The binder covers a largely β-stranded surface on a DUF503 domain-containing protein from unclassified Acidobacteriota. Leucine, valine and alanine side chains make much of this surface nonpolar, with polar and acidic residues alongside them.

Target sequence: MLASGVIPGSQSLKEKRMVLKSVKDRVRNRFNVAVSELDYQDKWQKTLLGFVTLGPSSKHCGQTLDHIERMLDEDGRLLINRIKREELA

Starting minibinder, 86 residues: GSNESEELKKLLKKADKAFKRFYKLLREELKKSLGDDKKKIKKIIKDMSKQLADNIKKAFPKKQAEAIIKKLNELLKKALKKVDND

In silico complex, binder last:
Amino acid sequence: MLASGVIPGSQSLKEKRMVLKSVKDRVRNRFNVAVSELDYQDKWQKTLLGFVTLGPSSKHCGQTLDHIERMLDEDGRLLINRIKREELA
Amino acid sequence: GSNESEELKKLLKKADKAFKRFYKLLREELKKSLGDDKKKIKKIIKDMSKQLADNIKKAFPKKQAEAIIKKLNELLKKALKKVDND
């Protein structure tokens, strides 16, 4: 899953990294998922996050990604403006 | 037992397909995003692969996890080589 968005309250790379670290840590703690920033590492208020999940079925993986999307949408520091999913197998 | 060996073979075949597609899509997205910054592209690929390996250790029995991670590491090496050749 690819998620792009903005961190509108961020005024430095340090503030952005703190927000993203918090988001990535929460997602990894709750779900069997790998996450990394794929672009915009040098932008204060923009991000592209890539997520990869493993599970017993495509339905289970889809449910995990649904929960992650909900968590991202509920985070008041992050505004997601685009989501794209790819099935790997 | 025979069922365990056959189930492992099915799992490894599915893992092989999934990891090949994962690395292809990840390389394509990173090339679009980061262009010719091969060092940064490889760092992200390695980081995502490490996280996947850690997650596989948690999700599967030890013997199955080791076999799946071996497959992941084989495909990681090929993906890093493809980054250098692009």

The binder's first helix lies against target L38, V52 and L88, and its R21 forms a salt bridge with target E86. Its second helix covers target N32 to S36, V52 and L54. All structures and binding outcomes here are computed predictions, not measurements.

## Mutant 1: A18I, F22I, Q51Y

In helix 1, A18 and F22 rest on target L88, and F22 also meets V52. In helix 2, Q51 touches target A34 and hydrogen-bonds to the V35 backbone. I'd call this mutant a heavy loser in predicted binding. No reliable complex emerges, so the responsible substitution is unknown.

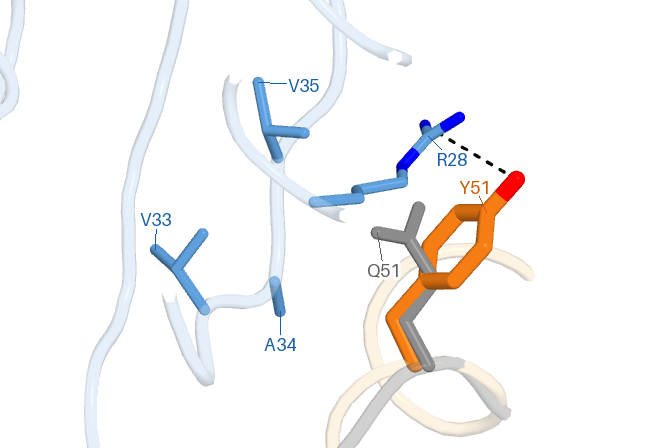
Q51Y near target R28, V33, A34 and V35, with the old side chain gray, the new one orange and target residues blue. Only one of the repeated predictions is pictured each time, with dashes for its possible hydrogen bonds; the description keeps to bonds found in a majority of the models.

## Mutant 2: A18V, F22M, L26F, Q51L

The same positions change, along with L26, which leans on target L38 from helix 1. Modelled against the target, the mutant shows a large loss in affinity and cannot be placed with confidence. Leucine cannot make the side-chain hydrogen bond of Q51, which is one possible cause among several.

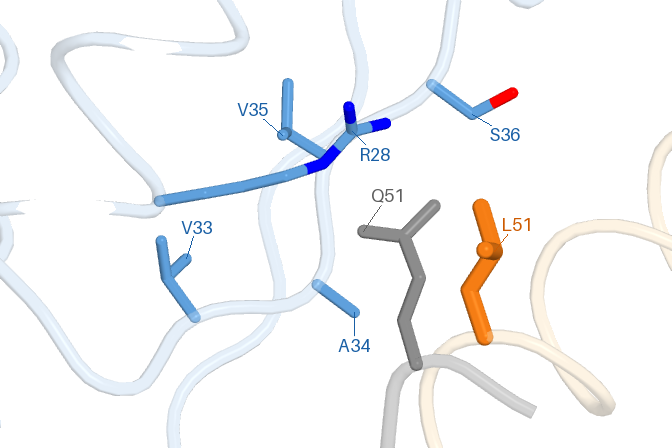
Q51L near target R28 and V33 to S36.

## Mutant 3: M48S

M48, in helix 2, stretches across target A34, V35, S36 and V52. Swapping in serine is predicted to leave a much weaker binder, with no dependable binding mode. This substitution stands alone, so the loss belongs to it. Serine is probably too short and polar to cover these strands.

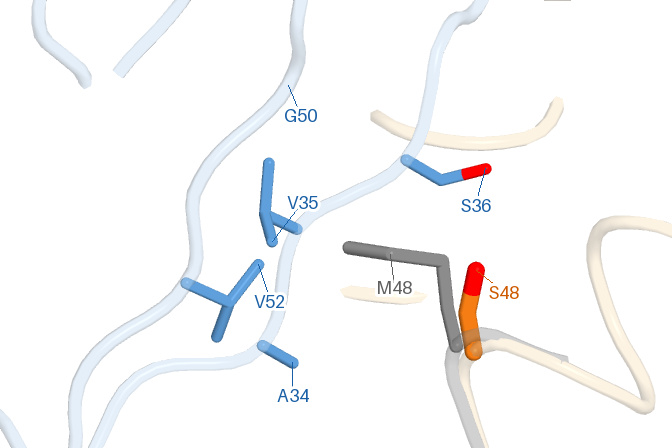
M48S, laid onto the earlier design's pose, with target A34, V35, S36, G50 and V52.

## Mutant 4: K14I, L30Y, N55H

In helix 1, K14 grazes target A89 and L30 meets target L38. In helix 2, N55 hydrogen-bonds to target N32 and the V33 backbone. On the prediction, I'd call this set a loser by a wide margin. The complex is too uncertain to explain why, and the starting design remains the running best.

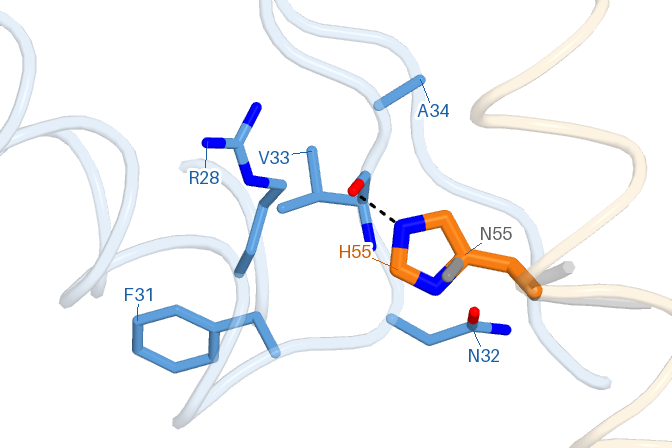
N55H near target R28 and F31 to A34.

## Mutant 5: N55V

Here N55 changes alone, giving up the amide that faces target N32 and V33. The computed result is a large gain in affinity, and N55V is carried forward.

V55 nestles against target N32, V33, A34 and L54, with a backbone hydrogen bond to N32. Binder K58 now reaches target N32, and binder F60 reaches target G55. A compact nonpolar side chain probably suits this spot because it buries A34 and L54 without the cost of stripping water from an amide.

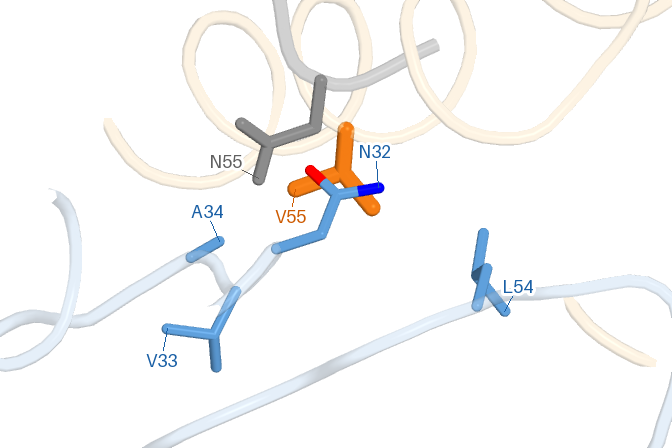
N55V with target N32, V33, A34 and L54.

## Mutant 6: F19P, I44M, F60Y

F19 in helix 1 touches target L54, and I44 in helix 2 skims target S36 to L38 and Q41. F60, in a loop, rests on target G55 and P56. These substitutions are expected to leave a far weaker binder than the running best.

M44 meets target L38 and Q41, but P19 has no lasting contact and Y60 only brushes L54. Binder S33 also loses its hydrogen bond to target D39. Proline, which lacks a backbone NH, may disrupt helix 1.

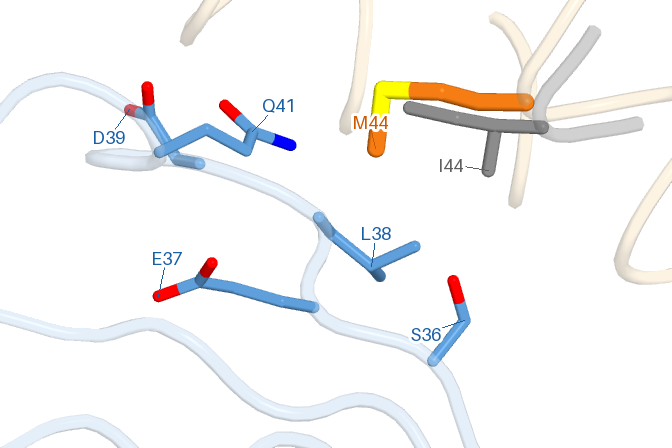
I44M with target S36 to D39 and Q41.

## Mutant 7: S33Y, D47S, L52V, F60Q

S33 in helix 1 bonds to target D39, and F60 covers target G55 and P56. In helix 2, D47 grazes target S36, while L52 sits on target V52 and L54. I'd call the combination a severe loser for modelled binding. No convincing complex forms. Reduced nonpolar cover at binder positions 52 and 60 may contribute.

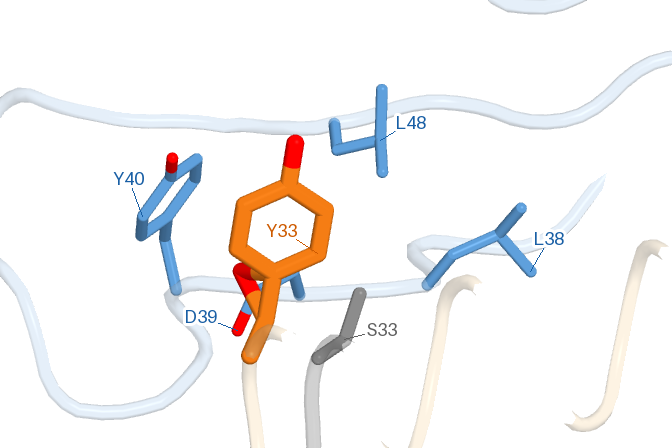
S33Y with target L38, D39, Y40 and L48.

## Mutant 8: K40P, V55I, K58R, F60L

In helix 2, K40 touches target Q41, V55 fills the patch from target N32 to A34 plus L54, and K58 meets N32. F60 lies on target G55 and P56. The mutant's predicted affinity falls steeply.

P40 and L60 make no persistent contact, I55 loses target L54, and R58 scarcely reaches N32. Helix 1 also sheds contacts, suggesting that the whole binder shifts.

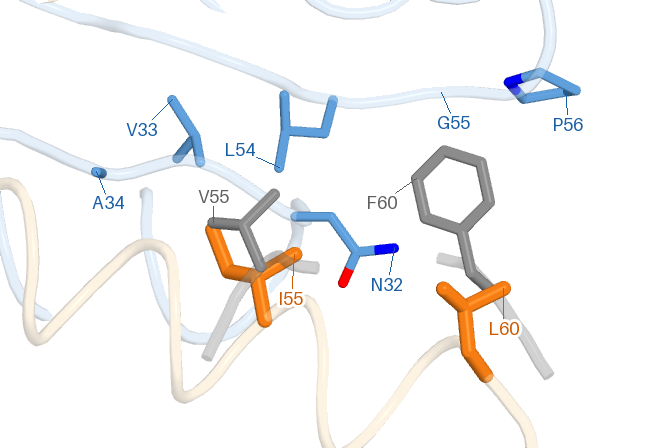
V55I and F60L with target N32 to A34 and L54 to P56.

## Mutant 9: L25M, S33Y, F60D

L25 in helix 1 lies against target E86, S33 bonds to target D39, and F60 covers target G55 and P56. Swapping in this trio leaves a much weaker predicted binder, with no trustworthy placement. Aspartate seems a poor partner for glycine and proline, and tyrosine may crowd D39, but neither effect is isolated.

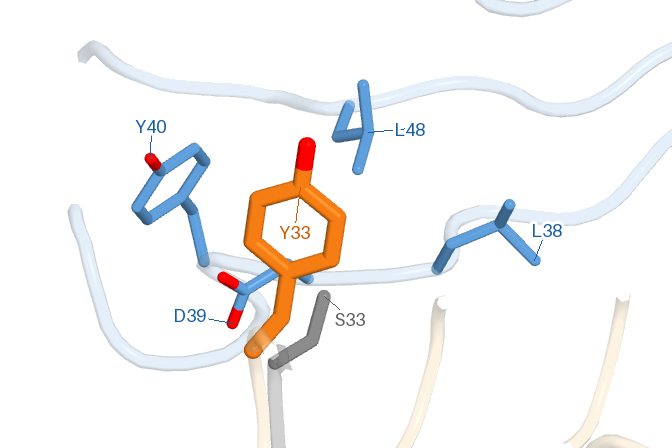
S33Y beside target L38 to Y40 and L48.

## Mutant 10: K40Q, I44Y, V55I, E66D

K40 touches target Q41, I44 skims the adjoining strand, and V55 sits between target N32 and L54. E66 in helix 3 has no stable contact. I'd call this mutant a big loser in computed binding.

Y44 meets target Q41 as Q40 lets go. I55 keeps its backbone hydrogen bond but trades target A34 for T53. Binder F19, S33 and L52 each lose an interaction, perhaps because the added bulk unseats the helices.

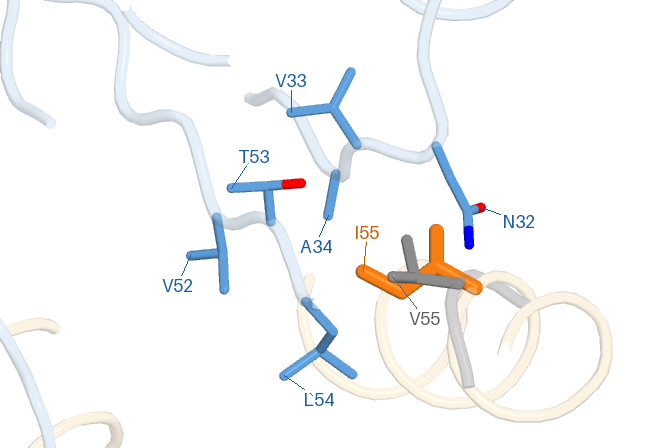
V55I with target N32 to A34 and V52 to L54.

## Mutant 11: K14Y, S33K, K40Q, V55M

In the running best, K14 rests on target A89, S33 bonds to target D39, K40 meets target Q41, and V55 occupies the patch by target L54. The calculation gives a loss in affinity.

Y14 keeps A89 and M55 adds target T53, but Q40 hardly reaches Q41. K33 touches target D39 and L48 without the hydrogen bond. The new contacts apparently do not repay those lost, which include binder F19 on target L54.

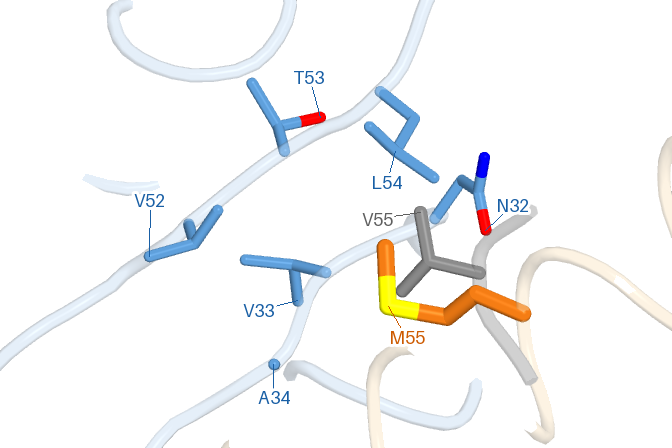
V55M with target N32 to A34 and V52 to L54.

## Mutant 12: K17I

K17 in helix 1 only brushes target L88. Swapping in isoleucine is predicted to leave about as good a binder, and the substitution is not kept. I17 grazes target L88 and A89, and binder M48 regains target V52. Position 17 is probably too peripheral to matter much.

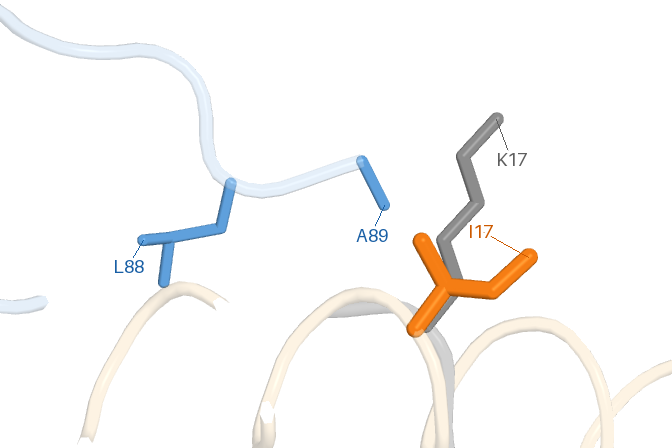
K17I with target L88 and A89.

## Mutant 13: A18S, I44F, M48L

A18 rests on target L88, I44 skims target S36 to L38 and Q41, and M48 spans target A34 to S36. I'd call these substitutions a major loser for predicted binding.

S18 moves to target A89, F44 meets Q41, and binder L48 exchanges target S36 for V52. The salt bridge from binder R21 to target E86 disappears, so a changed fit along both helices is a plausible cause.

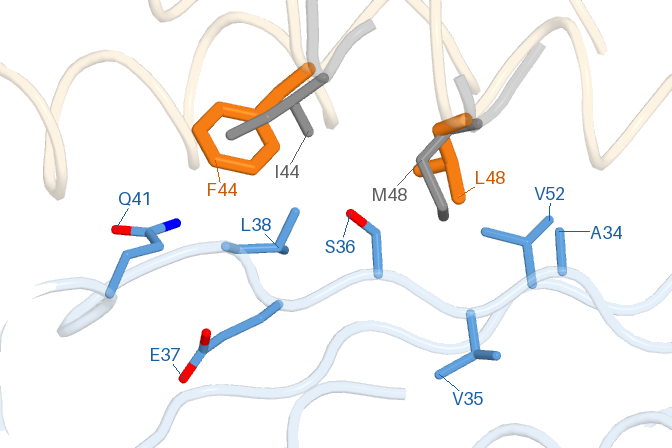
M48L and I44F with target A34 to L38, Q41 and V52.

## Mutant 14: L34F, K39A, F60Y, L75E

L34 in helix 1 lightly touches target L38, D39 and Q41, and F60 covers target G55 and P56. K39 in helix 2 and L75 in helix 3 have no lasting contact. The modelled result is a gain in affinity, and all four substitutions join the running best.

F34 settles onto target L38 and Q41. Y60 keeps the ring's contacts and adds a hydrogen bond to the G55 backbone, while A39 and E75 stay off the interface. Either aromatic residue could explain the gain. F60Y makes no such bond in mutant 6, so its value likely depends on the accompanying changes.

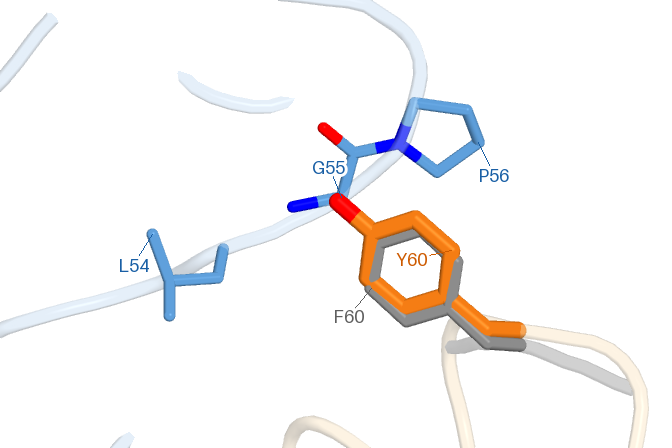
F60Y with target L54, G55 and P56.

## Mutant 15: K40Q, I44Y, M48F, V55N

Along helix 2, K40 meets target Q41, I44 grazes the nearby strand, M48 spans target A34 to S36, and V55 reaches target L54. Swapping in this set is expected to leave a far weaker binder.

Y44 replaces residue 40 against target Q41, and F48 spreads to target L38, G50 and V52. N55 bonds to the target V33 backbone but abandons A34 and L54, and binder Y60 loses its hydrogen bond. Undoing N55V probably accounts for part of the loss.

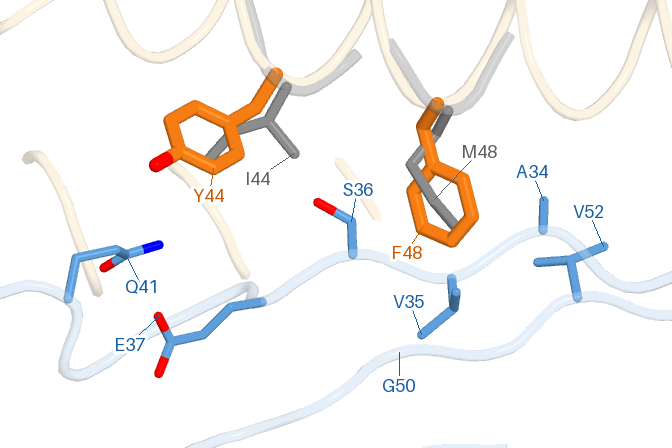
M48F and I44Y with target A34 to E37, Q41, G50 and V52.

## Mutant 16: E28A, E29Q, D86S

E29 in helix 1 touches target L2, while its neighbour E28 and the binder's terminal D86 make no regular contact. I'd call this mutant a winner for predicted binding, and its substitutions are carried forward.

Q29 lies against target L38 and L48, while A28 and S86 remain uninvolved. Each substitution removes a negative charge, which may ease the approach to the target's acidic residues. Packing and charge effects cannot be separated here.

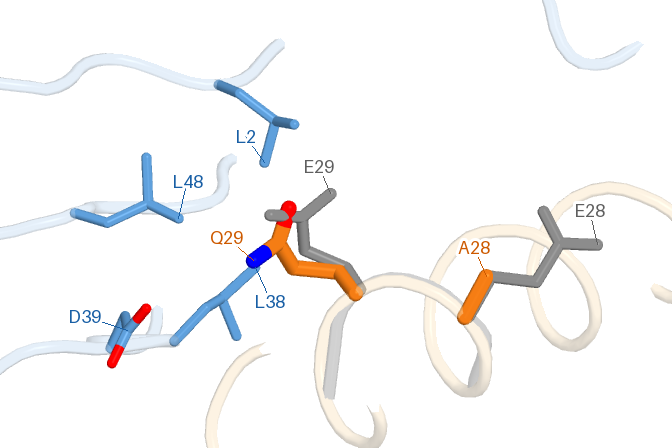
E29Q and E28A with target L2, L38, D39 and L48.

## What the target wants

Mutant 16 is the best design overall and is predicted to bind far better than the start. It carries E28A, E29Q, L34F, K39A, N55V, F60Y, L75E and D86S.

Final sequence: GSNESEELKKLLKKADKAFKRFYKLLRAQLKKSFGDDKAKIKKIIKDMSKQLADVIKKAYPKKQAEAIIKKLNEELKKALKKVDNS

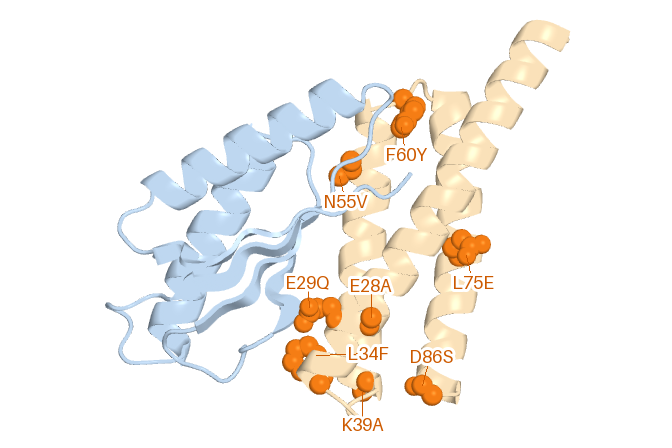
The whole final complex, with the target pale blue, the binder pale orange and side chains that differ from the start as orange spheres.

The predictions favor nonpolar cover over the target's strands. The firmest evidence, from single substitutions, supports valine over asparagine at binder position 55 and methionine over serine at 48. Around them, binder F19, F22, L52 and I56 cover the target's V52 and L54 patch, A18 fits against target L88, and L26, L30 and F34 gather on target L38, joined by an uncharged Q29.

At the rim, the favored design pairs binder R21 with target E86, S33 with D39, and K40 with Q41, while binder Q51 and Y60 hydrogen-bond to the target backbone. The predictions argue against shrinking M48 to a small polar residue. More tentatively, since these changes appear only in combinations, they disfavor proline within the helices, bulkier residues at 33, 44 and 55, and giving up K40, Q51 or the aromatic ring at 60.